Side-chain swaps in a nanobody against excinuclease ABC subunit C

The target is bacterial excinuclease ABC subunit C, possibly a single domain of it: MFYTYIIYSESTDSYYTGYTSVGVESRVAKHNKGGNRSTKSGIPWQVVYCKSLRSKTEAIKWENFIKDQKSRQFIEKLINSEENECDIAQQ

The starting nanobody, numbered sequentially along the chain like the target: DVQLVESGGGVVQPGGSLRLSCVASGYTGTFYLMGWYRQAPGKEREKVAHILVSGDTSYADSAKGRFTISRDESKNTVYLQMNSLRPEDTAAYYCRADAVDYPDGYWGQGTLVTVSS

Computed backbone of the complex, before any changes:
């Protein structure tokens, strides 16, 4: 299963978009251990968006589309959308 | 102004097929998501199918295996092929489109699908 995800840092008030072919929880644990240079300054991160895609190619396409918009407003729209598989109430 | 116009609804016998179309106009960008919802009398509006700008599709459980959503990438047009129709598929079918720049989605006026013998 392939996923596009967005994580949030309360300390920097910033978002990071990525994709993973493994579980989103496992991938975010790597971010929180400092395993990604781009996200080190924002530790700790929490998952705020995830969407399962049919293939690696579709997950990367969706990730790139989100990144290309360069829009916090769009990210927040996705977080609140019906397509978000990450139920904030369960977190 | 953005306008979504549905067509292709009608009356069909159980087991029949219909193809819905929705044409979006009045928007110069690309909708990142287009899709179909439906509402039967006395019921809540429910998702039927969505298609992302990437081409990825998502279906409600009631639609899987019977309905196919598709999109014309050169036009702002989305289709819903509905096969093996059942009486419980009777509803008004609404087109929805979402754009990056707008906080709310756009809705069509709806097209009626009636499945009865």
């Amino acid at each position: 299963m392939f996923y596009t995800y967005i994580i949030y840092s309360e300390s920097t008030d910033s978002y990071y978009t990525g994709y993973t072919s493994v579980g989103v929880e496992s991938r975010v644990a790597k971010h929180n251990k400092g395993g990604n240079r781009s996200t080190k300054s924002g530790i700790p991160w929490q998952v705020v968006y995830c969407k399962s895609l049919r293939s690696k190619t579709e997950a990367i396409k969706w990730e790139n589309f989100i990144k290309d918009q360069k829009s916090r407003q769009f990210i927040e729209k996705l977080i609140n959308s019906e397509e978000n598989e990450c139920d904030i109430a369960q977190q | 102004d953005v306008q979504l116009v549905e067509s292709g609804g009608g009356v069909v016998q159980p087991g029949g097929s219909l193809r819905l179309s929705c044409v979006a106009s009045g928007y110069t960008g690309t909708f990142y998501l287009m899709g179909w919802y439906r509402q039967a009398p006395g019921k809540e509006r429910e998702k039927v199918a969505h298609i992302l700008v990437s081409g990825d599709t998502s279906y409600a459980d009631s639609a899987k295996g019977r309905f196919t959503i598709s999109r014309d990438e050169s036009k702002n047009t989305v289709y819903l092929q509905m096969n093996s129709l059942r009486p419980e598929d009777t509803a008004a079918y609404y087109c929805r489109a979402d754009a990056v720049d707008y906080p709310d989605g756009y809705w069509g006026q709806g097209t009626l699908v009636t499945v009865s013998s």

All structures and binding effects here are computed, not measured.

The predicted effect of Tyr32Gln/Thr57Tyr/Asp98Trp is that binding gets much weaker than in the starting design, our initial template. There, binder Tyr32 in CDR1 lies against the target's helical residues Trp62, Phe65, Phe74, Lys77 and Leu78, while binder Thr57 and Asp98 only graze the target. The candidate has no reliable pose to inspect. Glutamine may be a poor substitute for a ring on this largely hydrophobic patch, though either new aromatic could also interfere.

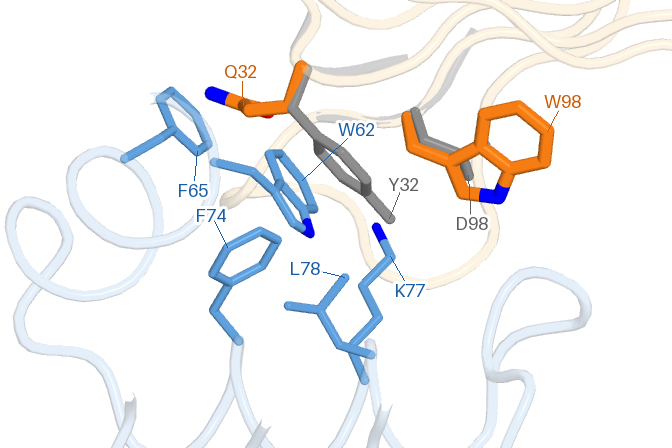
Tyr32Gln and Asp98Trp laid onto the template's pose near target Trp62, Phe65, Phe74 and Lys77, with old side chains gray, new ones orange and target residues blue. Only one of the repeated predictions is pictured each time, with dashes for its possible hydrogen bonds; the discussion ignores those that don't recur across predictions.

The Val53Leu/Tyr102Arg candidate is scored against the template, and its predicted binding is far worse. Binder Val53 in CDR2 touches target Phe65, and the backbone of Tyr102 in CDR3 hydrogen-bonds to target Lys77. Again the model cannot place the binder with confidence. Arginine might be repelled by that lysine, but the swaps cannot be separated.

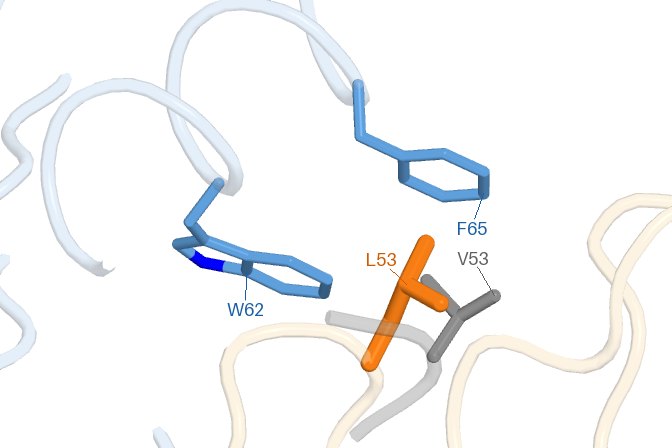
Val53Leu beside target Trp62 and Phe65.

The binder with Leu52Ile/Gly55Phe/Tyr102Ser is predicted to outbind the template. In CDR2, where Gly55 hardly reached the target, phenylalanine covers target Leu53, Glu58, Lys61 and Trp62. Binder Ile52 stays against target Lys51 and Trp62 and adds Glu83, while Ser102 keeps the backbone bond to target Lys77. Binder Asp56 gains a salt bridge to target Lys51, although binder Leu33, Lys47 and His50 lose interactions with target Glu83. The surface buried by the new ring is a plausible source of the gain. This candidate becomes the template.

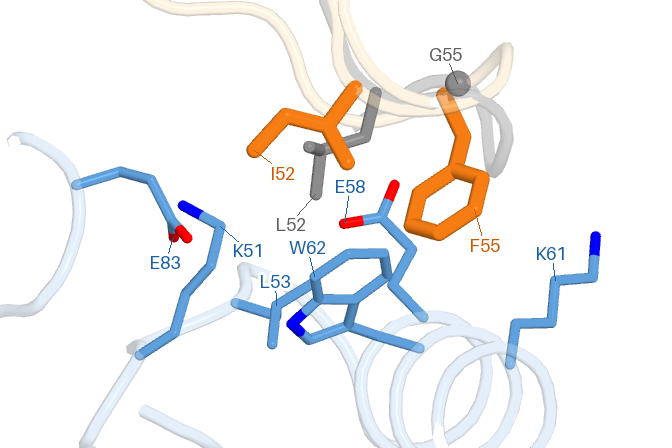
Gly55Phe and Leu52Ile among target Lys51, Leu53, Glu58, Lys61 and Trp62.

With Tyr32Asp/Asp56Tyr, binding is expected to get much weaker. Binder Asp32 still touches target Phe65 and Phe74 and pairs with Lys77, but the binder's Asp98 salt bridge and Ser102 backbone bond to that lysine disappear. Tyr56 rests on target Lys51 and Leu53 without the aspartate's salt bridge. A charge among aromatic rings is probably costly, and restored bonds to target Glu83 do not rescue the candidate.

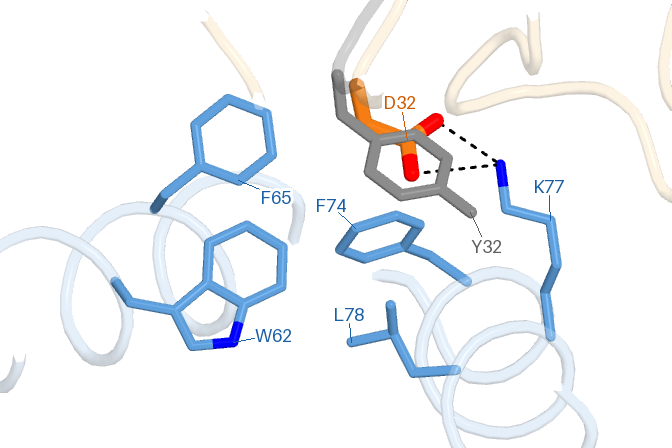
Tyr32Asp facing target Phe65, Phe74 and Lys77.

Scored against the template, Val53Leu/Ala99Ser has better predicted binding. Binder Leu53 meets target Trp62 and Phe65 as valine did, and Ser99 in CDR3 preserves alanine's backbone bond to target Lys77. Binder Phe55 slips off target Trp62. The contacts offer no clear explanation, though the larger leucine may fit the rings more snugly. Its success here suggests that Tyr102Arg, or the different background, caused the earlier loss. Both swaps enter the template.

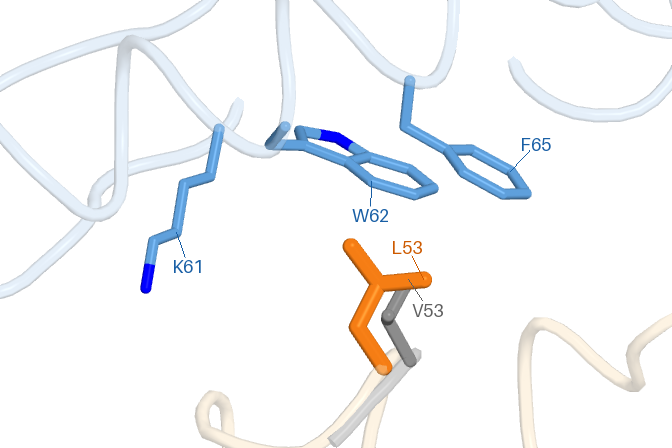
Val53Leu with target Lys61, Trp62 and Phe65.

The binder with Leu53Val/Phe55Gly/Ser99Ala is expected to underperform the template. Val53 and Ala99 keep the same target partners, but glycine gives up the ring's packing on target Glu58 and Lys61, and binder Asp56 no longer lies against target Lys51. The result fits a role for bulk in CDR2, without dividing the cost among the reversions.

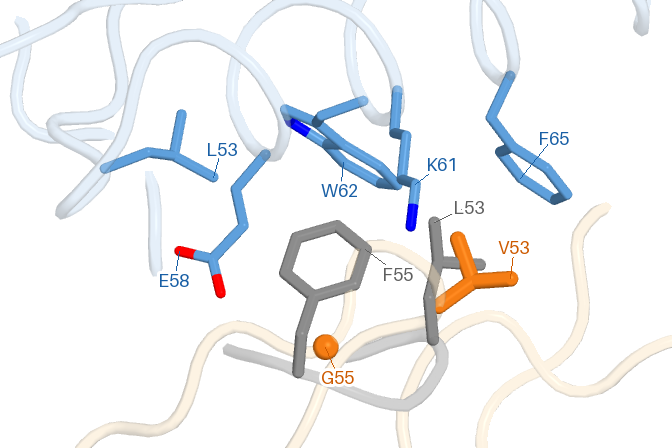
Leu53Val and Phe55Gly near target Glu58, Lys61, Trp62 and Phe65.

The predicted effect of Ile52Val/Leu53Arg/Asp56Gln is that binding gets much weaker. The smaller Val52 retains target Trp62 but loses Lys51 and Glu83. Arg53 brings a charge to target Trp62 and Phe65 and finds no salt bridge, while neutral Gln56 touches target Lys51 without the ion pair. Binder Phe55 also shifts from target Lys61 to target Leu53. Packing and charge matching may both suffer.

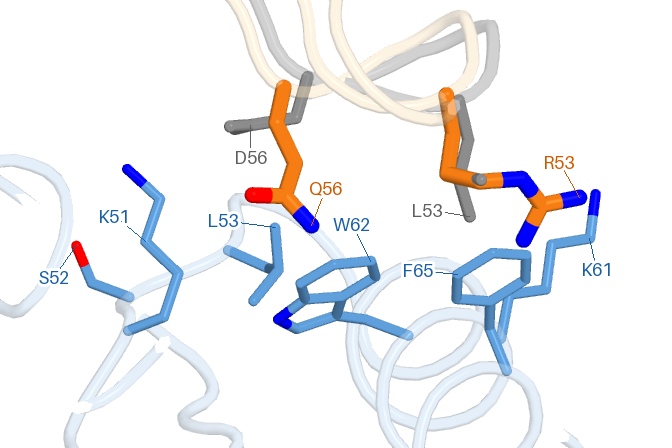
Asp56Gln and Leu53Arg near target Lys51, Leu53, Trp62 and Phe65.

Leu53Lys/Asp56Gly/Asp98Ser is compared with the template, and its computed binding is far worse. No dependable pose emerges. In the template, binder Asp56 and Asp98 pair with target Lys51 and Lys77 respectively, and binder Leu53 sits on target Trp62 and Phe65. Removing these acids while adding a lysine plausibly makes the binder too positive for this surface.

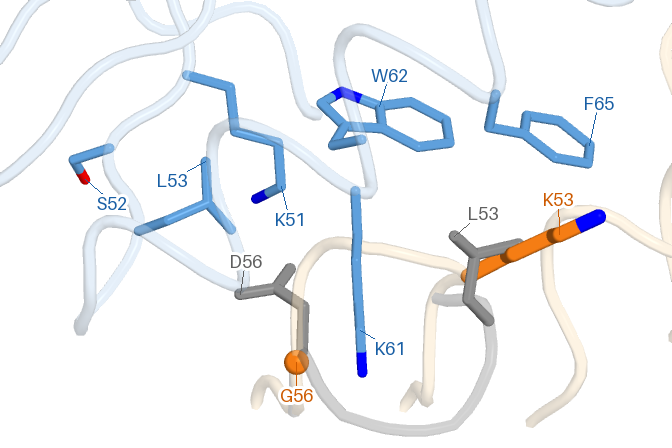
Asp56Gly and Leu53Lys laid onto the template's pose near target Lys51, Trp62 and Phe65.

The binder with His50Arg/Asp98Glu/Ser99Ala is predicted to outbind the template. In CDR2, His50 only packed against target Glu83, whereas arginine also forms a salt bridge to it, despite lying near the like-charged target Lys51. The binder's framework Lys47 now pairs with target Glu82 and Glu83, and its Phe55 gains target Leu53. Glu98 loses the aspartate's salt bridge to target Lys77, while Ala99 keeps the backbone bond. Better charge matching at the acidic loop seems the likeliest explanation. All three swaps are carried forward.

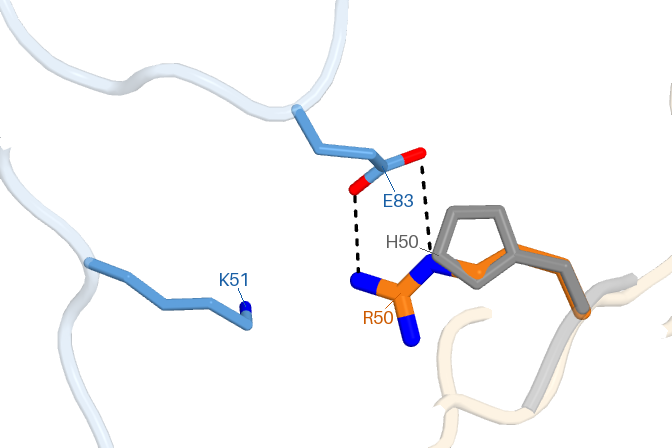
His50Arg with target Lys51 and Glu83.

For Thr30Ala/Leu33Ile/Phe55Leu, the expected effect is that binding gets weaker. In CDR1, alanine loses threonine's contact with target Phe65, and Ile33 only brushes target Glu83, as leucine did. Leu55 keeps target Glu58 and Lys61 but exchanges target Leu53 for Trp62, and binder Ile52 leaves target Lys51. Smaller side chains at binder positions 30 and 55 may simply cover less surface.

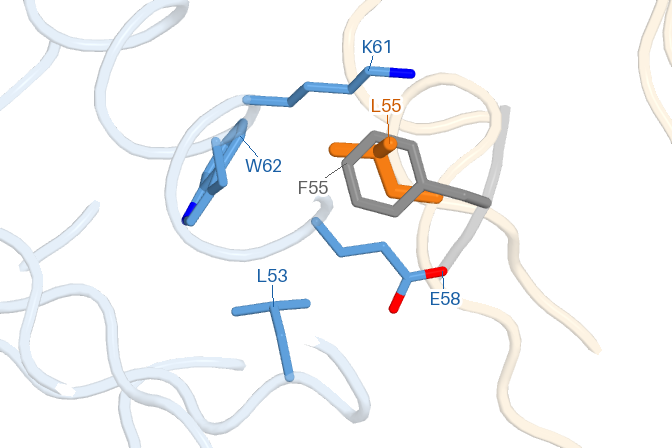
Phe55Leu beside target Leu53, Glu58, Lys61 and Trp62.

Scored against the template, Ile52Phe/Phe55Glu/Asp56Leu is judged far worse in predicted binding. Phe52 keeps isoleucine's partners and adds target Glu83. Glu55 forms a salt bridge with target Lys61 but abandons target Leu53 and Glu58, and Leu56 turns to target Glu58 and Trp62, leaving Lys51 unpaired. Moving the acid along CDR2 apparently does not replace the original arrangement of ring and charge, though the bulkier Phe52 may share responsibility.

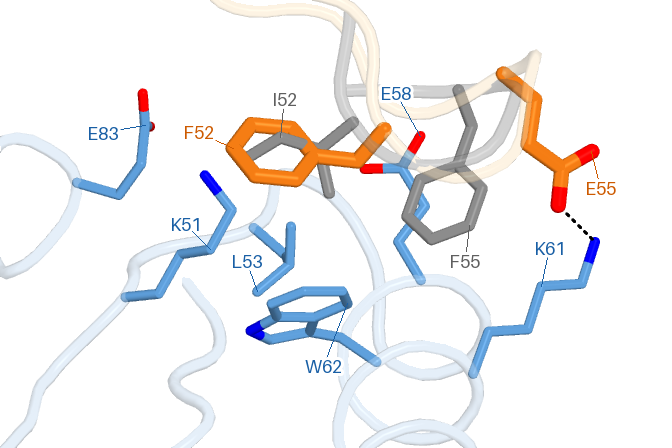
Ile52Phe and Phe55Glu among target Lys51, Glu58, Lys61, Trp62 and Glu83.

The binder with Phe55Leu/Val100Leu/Ser102Asp is expected to underperform the template by a wide margin. Leu55 again trades target Leu53 for Trp62, and binder Ile52 moves from target Lys51 to Glu83. In CDR3, Leu100 touches target Phe65, Gln69 and Phe74 just as valine did. Asp102 keeps the backbone bond to target Lys77, and binder Glu98 even gains a salt bridge there. These contacts do not explain so large a drop.

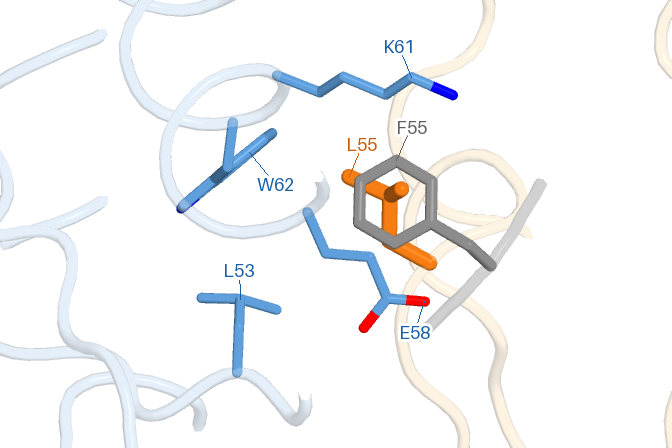
Phe55Leu with target Leu53, Glu58, Lys61 and Trp62.

The modelled effect of Phe55Asn/Asp56Glu/Ala99Asp is that binding gets much weaker. Asn55 replaces the ring's packing with a backbone hydrogen bond to target Arg54. The longer Glu56 pairs with Arg54 instead of target Lys51 and comes close to the negative target Glu58. Asp99 retains the backbone bond to target Lys77, but binder Tyr32 loses touch with that residue. Keeping a negative charge at binder position 56 is not enough in this combination, perhaps because its placement matters.

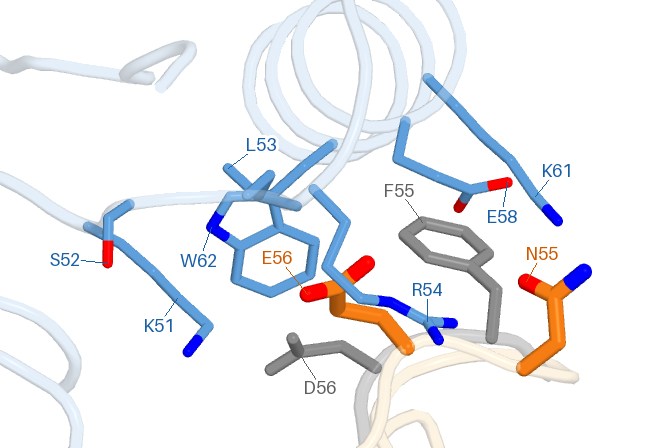
Asp56Glu and Phe55Asn near target Lys51, Arg54, Glu58 and Lys61.

Ile52Leu/Asp56Ser/Glu98Asp is scored against the template, and its predicted binding is worse. Leu52 contacts target Lys51 and Trp62 like isoleucine, but Ser56 only skims the strand carrying Lys51. Position 98 of the binder goes from a marginal contact with target Lys77 to none that persists. Binder Lys47 also loses its pairing with target Glu82 and Glu83. The missing salt bridges probably outweigh a new backbone bond from binder Val100 to target Lys77.

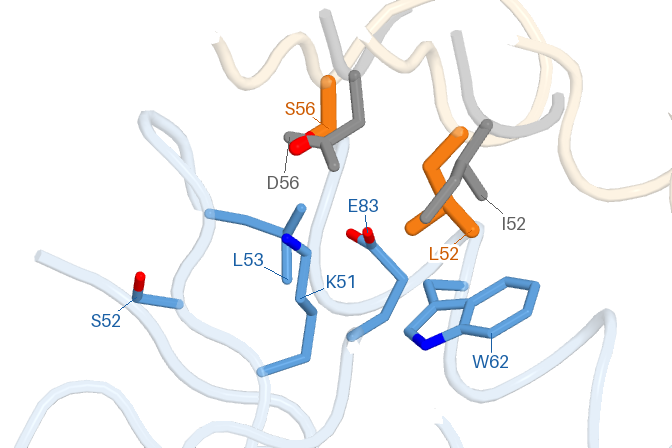
Ile52Leu and Asp56Ser near target Lys51, Ser52, Leu53 and Trp62.

The binder with Phe55Tyr/Asp56Trp is predicted to fall far short of the template. Trp56 gives up the salt bridge to target Lys51 and settles on target Leu53, Glu58 and Trp62, hydrogen-bonding to Glu58. Tyr55 is left with only a light touch on target Lys61, so the tryptophan may be displacing its neighbour. Binder Lys47 loses the acidic loop, although Arg50 gains target Glu82.

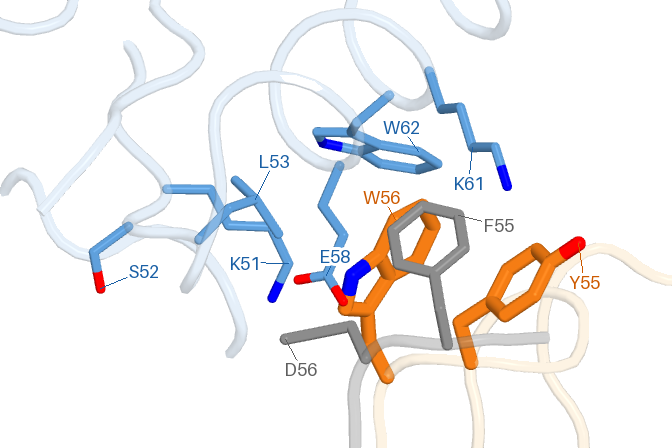
Asp56Trp and Phe55Tyr near target Lys51, Leu53, Glu58, Lys61 and Trp62.

With Tyr32Trp/Ile52Ser/Pro103Asp, binding is predicted to get much weaker. The pose is too uncertain to read. Tryptophan may be too large for Tyr32's site among the target's aromatic residues, and serine removes the hydrocarbon that Ile52 presents to target Lys51 and Trp62. Binder Pro103 has no lasting target contact but could help shape CDR3.

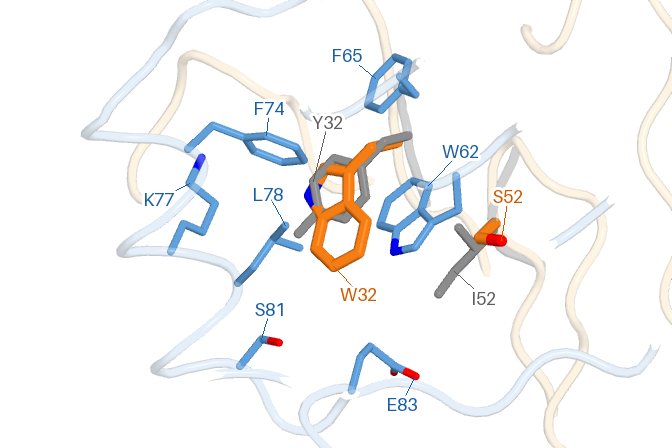
Tyr32Trp and Ile52Ser with target Trp62, Phe65, Phe74, Lys77 and Leu78.

Set against the template, Arg50His/Asp56Tyr/Val100Ala has far worse computed binding. His50 offers target Glu83 a hydrogen bond in place of a salt bridge, and Tyr56 does the same at target Lys51, which binder Ile52 no longer touches. Ala100 still meets target Phe65, Gln69 and Phe74, with less side chain to bury. These changes may add up, and a new salt bridge from binder Glu98 to target Lys77 does not offset them.

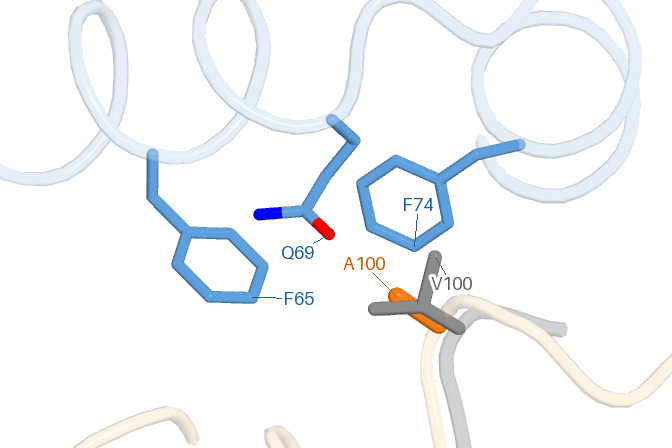
Val100Ala facing target Phe65, Gln69 and Phe74.

The best design overall differs from the start by His50Arg/Leu52Ile/Val53Leu/Gly55Phe/Asp98Glu/Tyr102Ser. Its modelled interface is confident, and it is predicted to bind far better than the starting nanobody.

Its sequence is: DVQLVESGGGVVQPGGSLRLSCVASGYTGTFYLMGWYRQAPGKEREKVARIILSFDTSYADSAKGRFTISRDESKNTVYLQMNSLRPEDTAAYYCRAEAVDSPDGYWGQGTLVTVSS

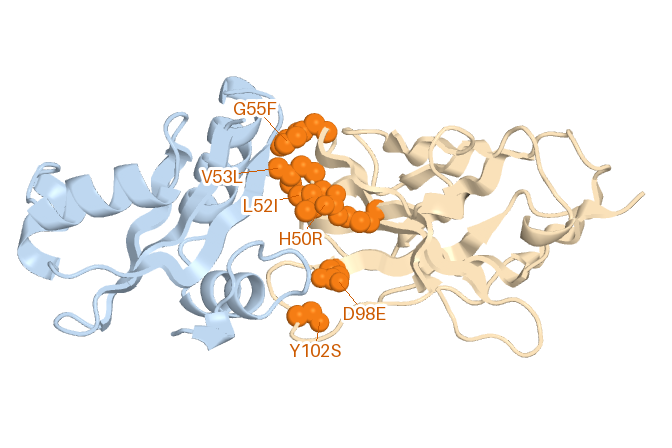
The final complex, with the target pale blue, the binder pale orange and side chains that differ from the start as orange spheres.

The predictions favor a binder that covers the target's aromatic helical surface and matches the charges beside it, although every swap was tested alongside others and individual roles remain inferences. Binder Tyr32 supplies a ring for target Trp62, Phe65, Phe74, Lys77 and Leu78, supported by Thr30 at target Phe65. Medium-sized aliphatic residues at binder positions 52, 53 and 100 extend the cover, and Phe55 spans target Leu53, Glu58 and Lys61. Around this core, the models favor a short acid at binder position 56 for target Lys51, and the positive Lys47 and Arg50 for the target's Glu82 and Glu83 loop. Binder positions 99 and 102 hold target Lys77 through their backbones, and alanine and serine suffice there.

The predictions argue against charges at binder positions 32, 53, 99 and 102, and against replacing Tyr32, Phe55 or Asp56, even with similar residues. They also discourage giving up hydrophobic packing for a new salt bridge, since candidates making that trade are expected to bind much more weakly.